# Reading the interface of a minibinder with a DUF4174 protein

The surface covered by this binder had two main parts. One was an extended strand near the target's N-terminus. The other was a patch of helix, strands and loops, where hydrophobic side chains lay among acidic ones. The target was a DUF4174 domain-containing protein from Planctomycetota, and the binder was 72 residues long.

Target sequence: MRIRAAGVASIAAALLCGCHGSDPEPRTDAGRRGAKEAVMSESDRSTTDRLVDRWRWRHRLLVVRSDRDALLAEQASLVESREAAWVDREMKLVLLTTDGGLVVDRFVDGGPVGESFSSGVEHLLVDRYGLESGHQGIAAALVGKDGGVKARWSELVDPEAVFDLVDAMPMRIREVRETEE

Starting binder: SDEELVRELLRFLKRQIKYKGFNVDVEVSVSGGIVTITVAPADESVTEEEFSKIVRHVRIWQAYFLVKYARQ

The two are predicted to dock like this:
């Protein structure tokens, strides 16, 4: 199998406040992509499994899905403003776009940095965390270290609300007591 | 101004690209109230799969910058 060389992509965004947040899809000149429907590659399942395994028992997640890049960016900005508290609770922000997603590990020079993944992986994570309603607007789920969904939102999430929920969890209470000893 | 926006956004994107070691070139323009970011592979070594991953980063990075810029 031969790997095709990549083409040029263009990303367009409107500057005016209140505009619809959906940008035109990036366009590549490398050729046609195959169907993006529920047909998931084995590579997509393997990648999803590795991500979930990496997170399980190590990180709590805020998983956010939106069809509007500006809402995802706003969510990332809110998290960045509380980054120290976020990291202290071992949190990861997972952003689900219309064409894949990004795991935000940290912020560098004010920008979110992490691992991006395909739309196939995005679809599997949407199914796993029940974020179908984020197809339009925004949906979010707080995922505990055990992989279970602990809370849901249909709007931008205040990090302080996440912290309040996490701090009430038995595992978090134990973590804090062990550190203070 | 549009000139300041283009310069600052381009500087931001280039810093992030350099930090990640992404092998792409980026250009920014503004026309008619629309920001356009163009991403191109720097050479033939960039596969379609890797390029798609890079473009997803740039997509989120530009949205992040513009949200913060609009608040100034």
């Amino acid at each position: 199998m031969r790997i095709r060389a990549a083409g040029v992509a263009s990303i367009a965004a409107a500057l005016l406040c209140g505009c619809h947040g959906s940008d035109p899809e990036p366009r590549t000149d490398a050729g046609r992509r195959g169907a993006k429907e529920a047909v998931m590659s084995e590579s997509d399942r393997s990648t999803t499994d590795r991500l979930v395994d990496r997170w399980r028992w190590r990180h709590r997640l805020l998983v956010v899905r939106s069809d509007r890049d500006a809402l995802l960016a706003e969510q990332a900005s809110l998290v960045e403003s509380r980054e120290a508290a976020w990291v202290d609770r071992e949190m990861k922000l997972v952003l689900l776009t219309t064409d894949g997603g990004l795991v935000v590990d940290r912020f560098v020079d004010g920008g979110p940095v992490g691992e991006s993944f395909s739309s196939g992986v995005e679809h599997l994570l949407v199914d796993r965390y029940g974020l179908e309603s984020g197809h339009q607007g925004i949906a979010a789920a707080l995922v505990g270290k055990d992989g279970g969904v602990k809370a849901r939102w249909s709007e931008l999430v205040d990090p302080e609300a996440v912290f309040d929920l996490v701090d009430a969890m038995p595992m978090r209470i134990r973590e804090v007591r062990e550190t203070e000893e | 101004s549009d000139e300041e926006l283009v310069r600052e956004l381009l500087r931001f994107l280039k810093r992030q690209i350099k930090y990640k070691g992404f092998n792409v070139d980026v250009e920014v323009s503004v026309s008619g109230g629309i920001v356009t970011i163009t991403v191109a592979p720097a050479d033939e070594s960039v596969t379609e799969e890797e390029f798609s991953k890079i473009v997803r980063h740039v997509r989120i990075w530009q949205a992040y910058f513009l949200v913060k810029y609009a608040r100034q």

All structures and binding effects described here were inferred by computation, and none was observed experimentally.

In the starting model, the binder's strand 2 paired with the backbone of target A9, I11 and A13. Its helix 1 reached the loop around target D109, and its helix 2 ran from the target strand across L102 to the helix bearing D69 and E80. Each step changed the current lead, meaning the best design so far, and was compared with it.

## Where the helices meet target residues 97–114

Step 1 made I60E in helix 2, and predicted binding was much weaker. The isoleucine had rested against target T97 and L102, whereas the glutamate variant could not be placed on the target with confidence. Burying a charge beside a leucine probably cost too much, since a carboxylate gives up its water only reluctantly. The starting design remained the lead.

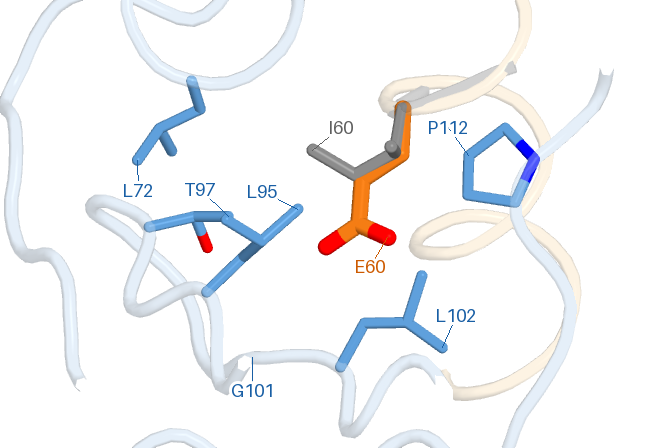
I60E overlaid on the earlier design's pose near target T97 and L102, with the old side chain gray, the new one orange and target residues blue. Only one of the repeated predictions is pictured each time, with dashes for its possible hydrogen bonds; a bond that most other predictions lack is treated as absent in the text.

Step 2 combined K20N/E44D/Y69R, which ranked better and became the current lead. Binder K20 had hydrogen-bonded to the backbone of target G114, while N20 only grazed V113. Binder positions 44 and 69 had no lasting contact before or after, and binder Y64 lost its bond to target G110. These contacts did not explain the gain, and no single change could be credited.

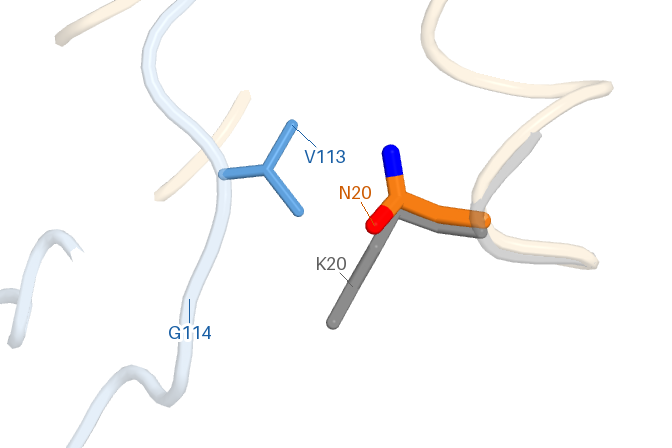
K20N beside target V113 and G114.

In step 3, F12Y raised predicted affinity and was carried forward. The phenylalanine had lain against target G110 and G111. Tyrosine stayed on G110 and added a hydrogen bond to its backbone, while binder Q16 gained one to the backbone of target D109. Glycines leave their backbone accessible, which plausibly suited a ring tipped with a hydroxyl.

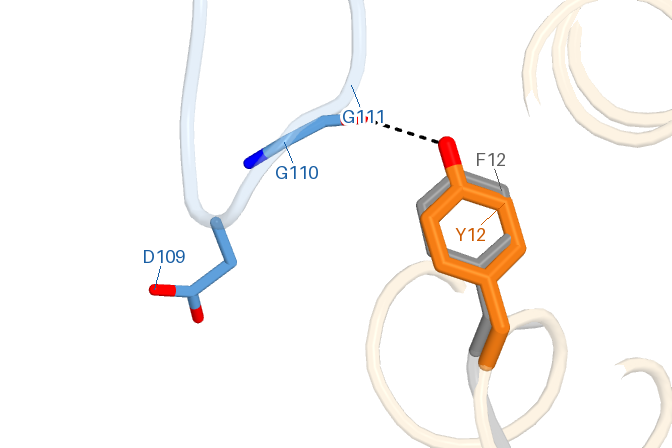
F12Y at the target loop of D109, G110 and G111.

Step 4, R56Y/I60Y, was computed to be strongly unfavorable and was dropped. Binder 56 left target S116 and F117 for the backbone of D99 and G100. Binder Y60 kept target L102 and also reached L72. New contacts were thus no guarantee of a better fit. The rings may have crowded this region, although either could have been responsible.

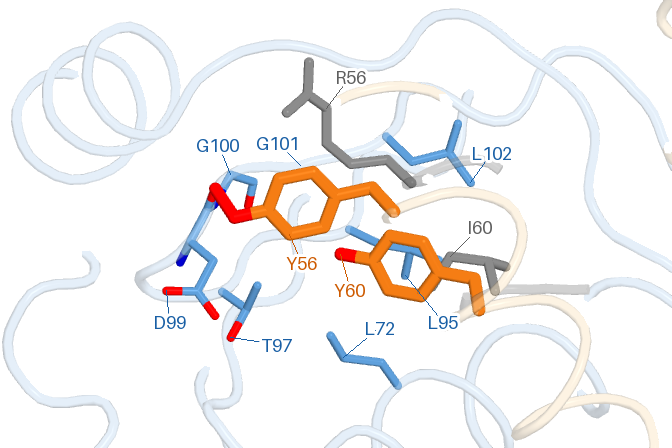
R56Y and I60Y among target L72, D99, G100 and L102.

With D2T in step 5, predicted binding was essentially unchanged, so the lead stood. Neither side chain at the beginning of helix 1 made steady contact with the target.

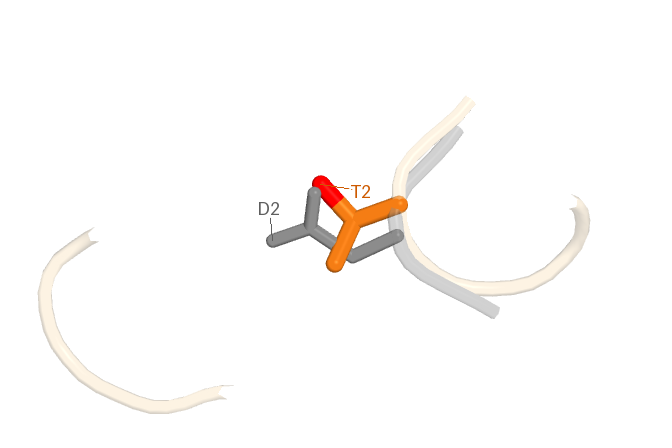
D2T, with no target residue near enough to be drawn.

## Along the target helix and its acidic neighbors

Step 6 introduced V39L/A63L/Y64H and ranked far worse, leaving the lead in place. Binder 39 still paired with target A9, and binder 63 still touched target D69. Histidine kept the tyrosine's hydrogen bond to target E80 and added one to the G110 backbone, but no longer lay against A73 or G111. Reduced packing at 64 or the added bulk of the leucines might have mattered, but their effects could not be separated.

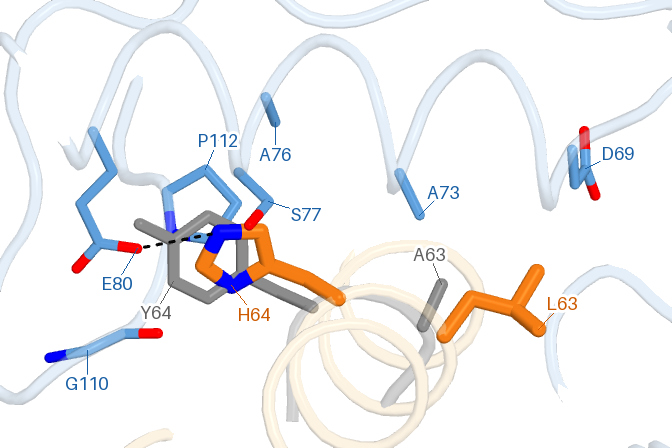
Y64H and A63L near target D69, A76, S77, E80 and P112.

Predicted affinity held about level in step 7, R15K/I37V/Y64S, which was not kept. Binder K15 formed a salt bridge with target D109, and V37 preserved the pairing with target I11. Serine gave up the tyrosine's broad contact with the target helix and F107, merely brushing A73, G110 and P112. Either the other changes compensated, or the tyrosine was worth less than its contacts suggested.

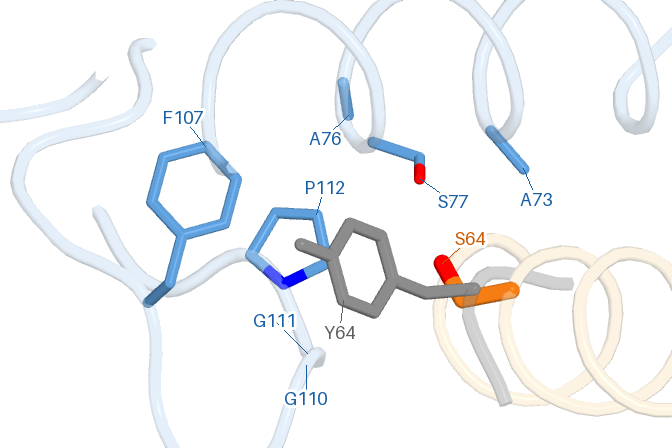
Y64S facing target A73, F107, G110 and P112.

Step 8 tried R59K/L66F, which ranked about the same and did not replace the lead. Binder R59 had made a salt bridge with target D69 and a hydrogen bond with T98. Lysine bridged to D99 instead and touched I11, so a positive charge still found an acidic partner. Binder F66 extended the leucine's contact with target L15 to A13 and H20, without evident net benefit.

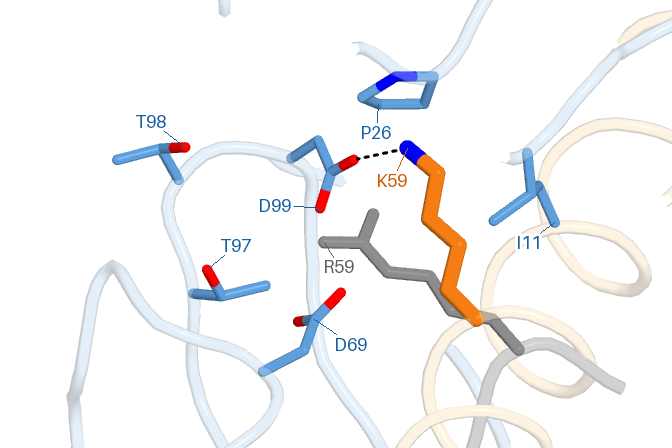
R59K among target I11, D69, T98 and D99.

L5F/Y64W, in step 9, gave weaker predicted binding and was discarded. Binder 5 stayed against target L15. Tryptophan covered much of the tyrosine's site but lost A73, and it hydrogen-bonded to the target G110 backbone in place of E80. Larger aromatic side chains may have fitted poorly at either position.

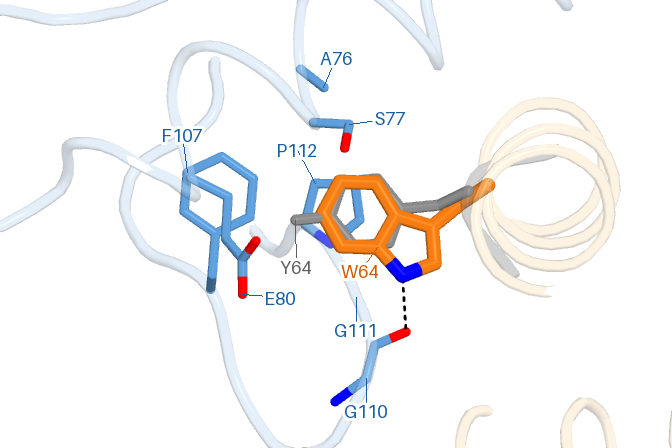
Y64W near target E80, F107, G110 and P112.

Step 10 paired R15V/R59I, and predicted affinity was much lower. Binder V15 scarcely reached target D109. Binder I59 touched target I11 but lost the arginine's links to D69 and T98. Since the variant with lysine at 59 had held level, removing that charge was a plausible cause, though R15V could have contributed. The lead was retained.

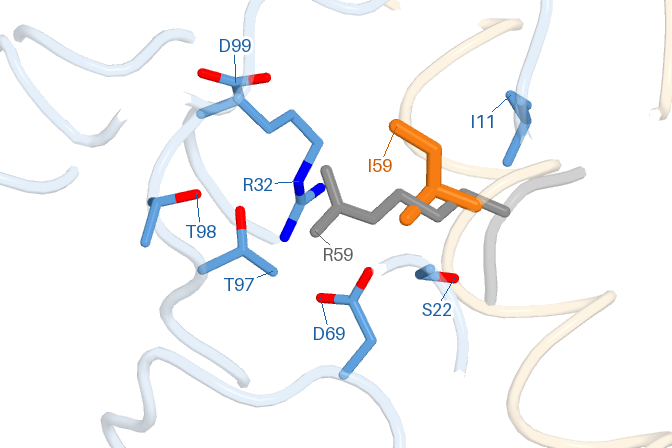
R59I near target I11, D69, T98 and D99.

## The paired strands and the face of helix 2

In step 11, Q62M was computed to be roughly neutral and was not adopted. Glutamine had lain against target I11, and methionine reached A13 as well. This extra nonpolar contact along the target strand brought no clear advantage.

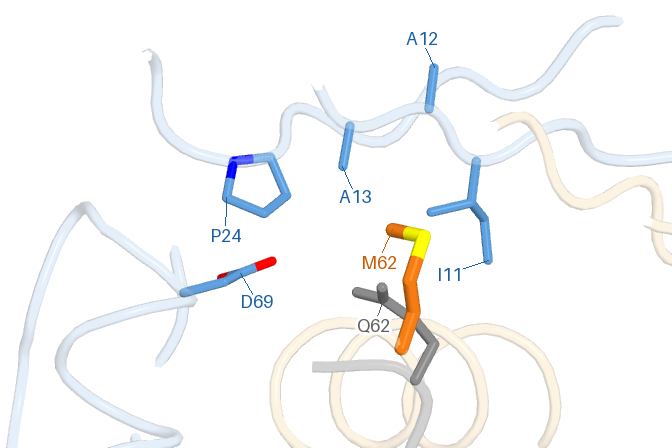
Q62M beside target I11, A12 and A13.

Step 12, I34T, also left the ranking about the same and the lead unchanged. Isoleucine had only skimmed target A12 and A13, and threonine skimmed these and A14. Both are β-branched residues that suit a strand, and such light contact apparently made polarity unimportant.

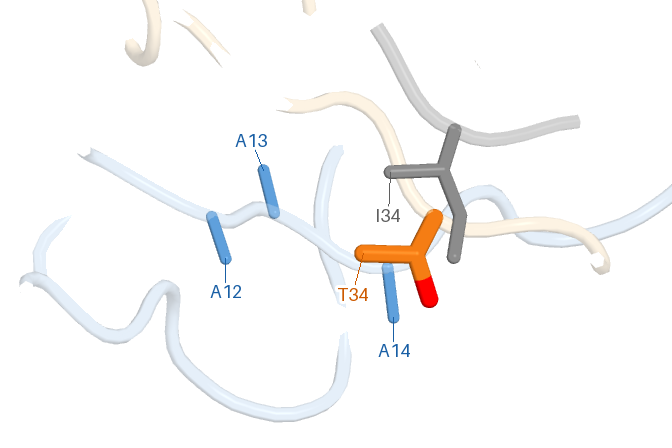
I34T alongside target A12, A13 and A14.

Step 13 made I37V/Y64M, giving stronger predicted binding and a new lead. Binder V37 kept the backbone pairing with target I11. Methionine could not make the tyrosine's hydrogen bond to target E80, but nestled against A73, A76, S77, F107 and P112. A flexible, nonpolar chain plausibly suited this largely hydrophobic pocket, though the gain belonged to the pair of changes.

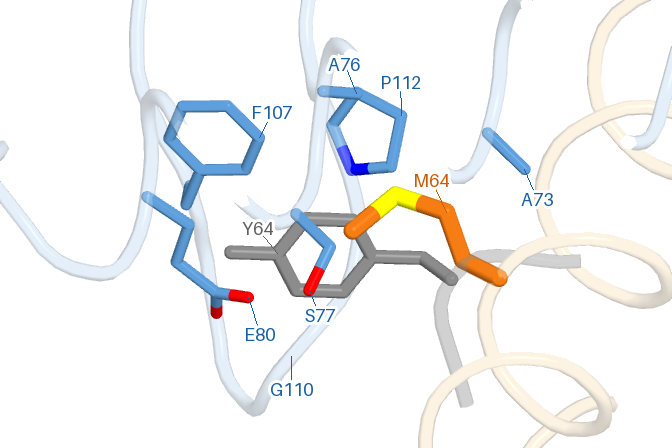
Y64M among target A73, A76, S77, F107 and P112.

M64S alone, in step 14, was computed to be unfavorable, so methionine stayed. Serine lost the packing in the pocket and made only glancing contact with target A73, G110 and P112. Binder Y12 also shifted its hydrogen bonding along the target loop. This isolated comparison showed that methionine was preferred to serine, probably because it filled the space.

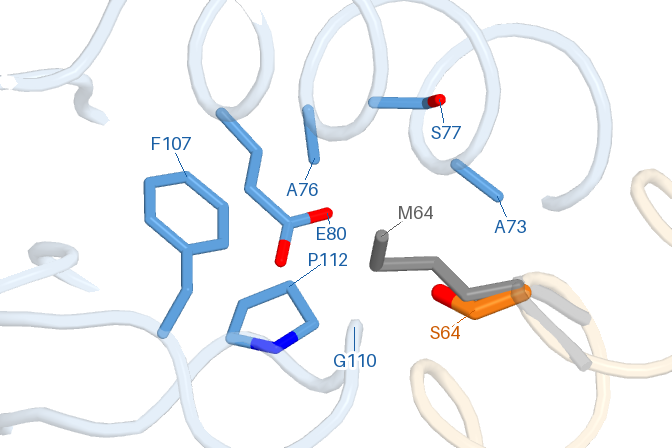
M64S facing target A73, F107, G110 and P112.

Step 15 brought together R15I/V39I/F51Y, with little change in predicted affinity, and was not carried forward. Binder I15 packed against target D109, which the arginine had by then hardly touched, and I39 added contact with target I11. Binder Y51 kept the ring's position over target A6 to A9 and hydrogen-bonded to the backbone of G7 and A9. Unlike at position 12, an added hydroxyl came with no net gain, although the accompanying changes could have masked one.

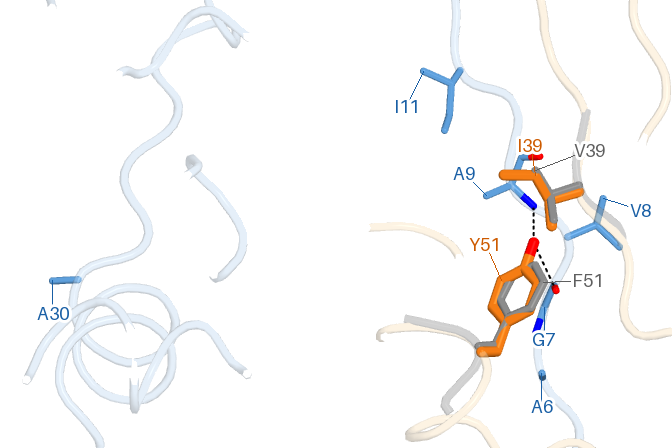
F51Y and V39I along target A6, G7, V8, A9 and I11.

## Around target D69 and D99

For R56L/A70S in step 16, predicted binding was about as strong as before, and the lead stood. Binder R56 had made a salt bridge with target D99 and hydrogen bonds to D99, S116 and F117. Leucine simply rested on T97, G100 and G101, while binder 70 had no steady contact in either form. The arginine's polar network therefore appeared replaceable.

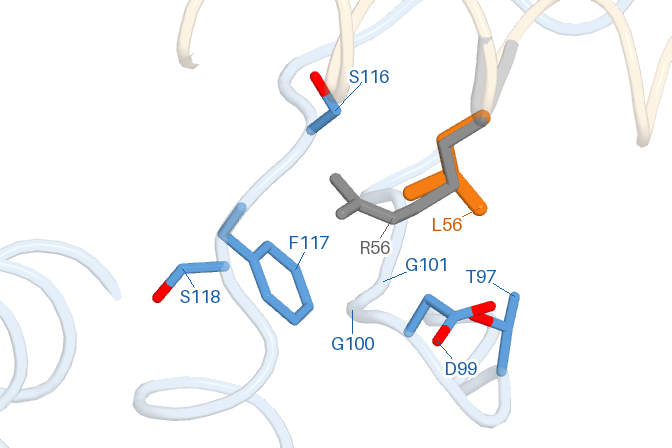
R56L near target T97, D99, G100, G101 and F117.

Step 17, Y19D/R59H/Q62Y, ranked much worse and was dropped. Binder Y19 had hydrogen-bonded to target R106 and covered V108 and V113, whereas aspartate placed a negative charge near target D109. Binder H59, probably mostly uncharged, replaced salt bridges to target D69 and D99 with a hydrogen bond to D69. Binder Y62 lost the glutamine's bond to the target I11 backbone. Any of these could have contributed.

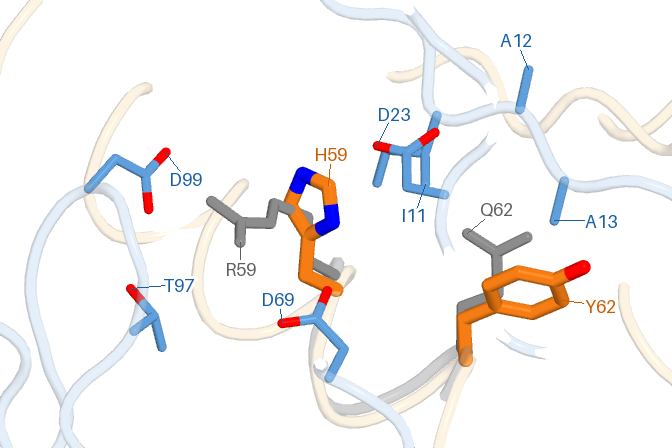
R59H and Q62Y near target I11, D69 and D99.

## What this surface asks of a binder

The best design overall came from step 13 and carried F12Y/K20N/I37V/E44D/Y64M/Y69R. It ranked far better than the start, and its interface was predicted with confidence.

Final binder: SDEELVRELLRYLKRQIKYNGFNVDVEVSVSGGIVTVTVAPADDSVTEEEFSKIVRHVRIWQAMFLVKRARQ

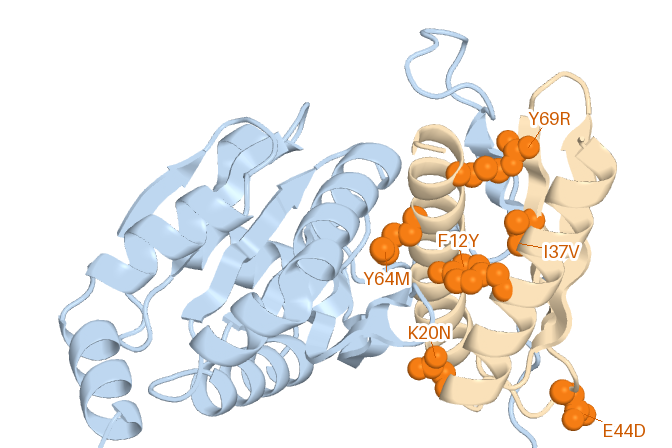
The whole final complex, with the target pale blue, the binder pale orange and side chains that differ from the start as orange spheres.

The favored models rested on backbone pairing of binder 35, 37 and 39 with target A13, I11 and A9, with binder F51 and W61 covering the target strand and P112, respectively. The predictions favored tyrosine at binder 12 to bond with the glycine loop, isoleucine at 60 near target L72 and L102, and methionine at 64, together with V37, to fill the pocket by target F107. Less directly, they supported a positive charge at binder 59 between target D69 and D99, and retaining Y19 over target V108 and V113. Binder positions 2, 15, 34, 56 and 62 each accepted at least one alternative.

The clearest changes to avoid were glutamate at 60 and serine in place of M64. On the evidence of combined changes only, the predictions also disfavored losing the charge at 59, placing an acid at 19, putting tyrosines at both 56 and 60, and using histidine or tryptophan at 64.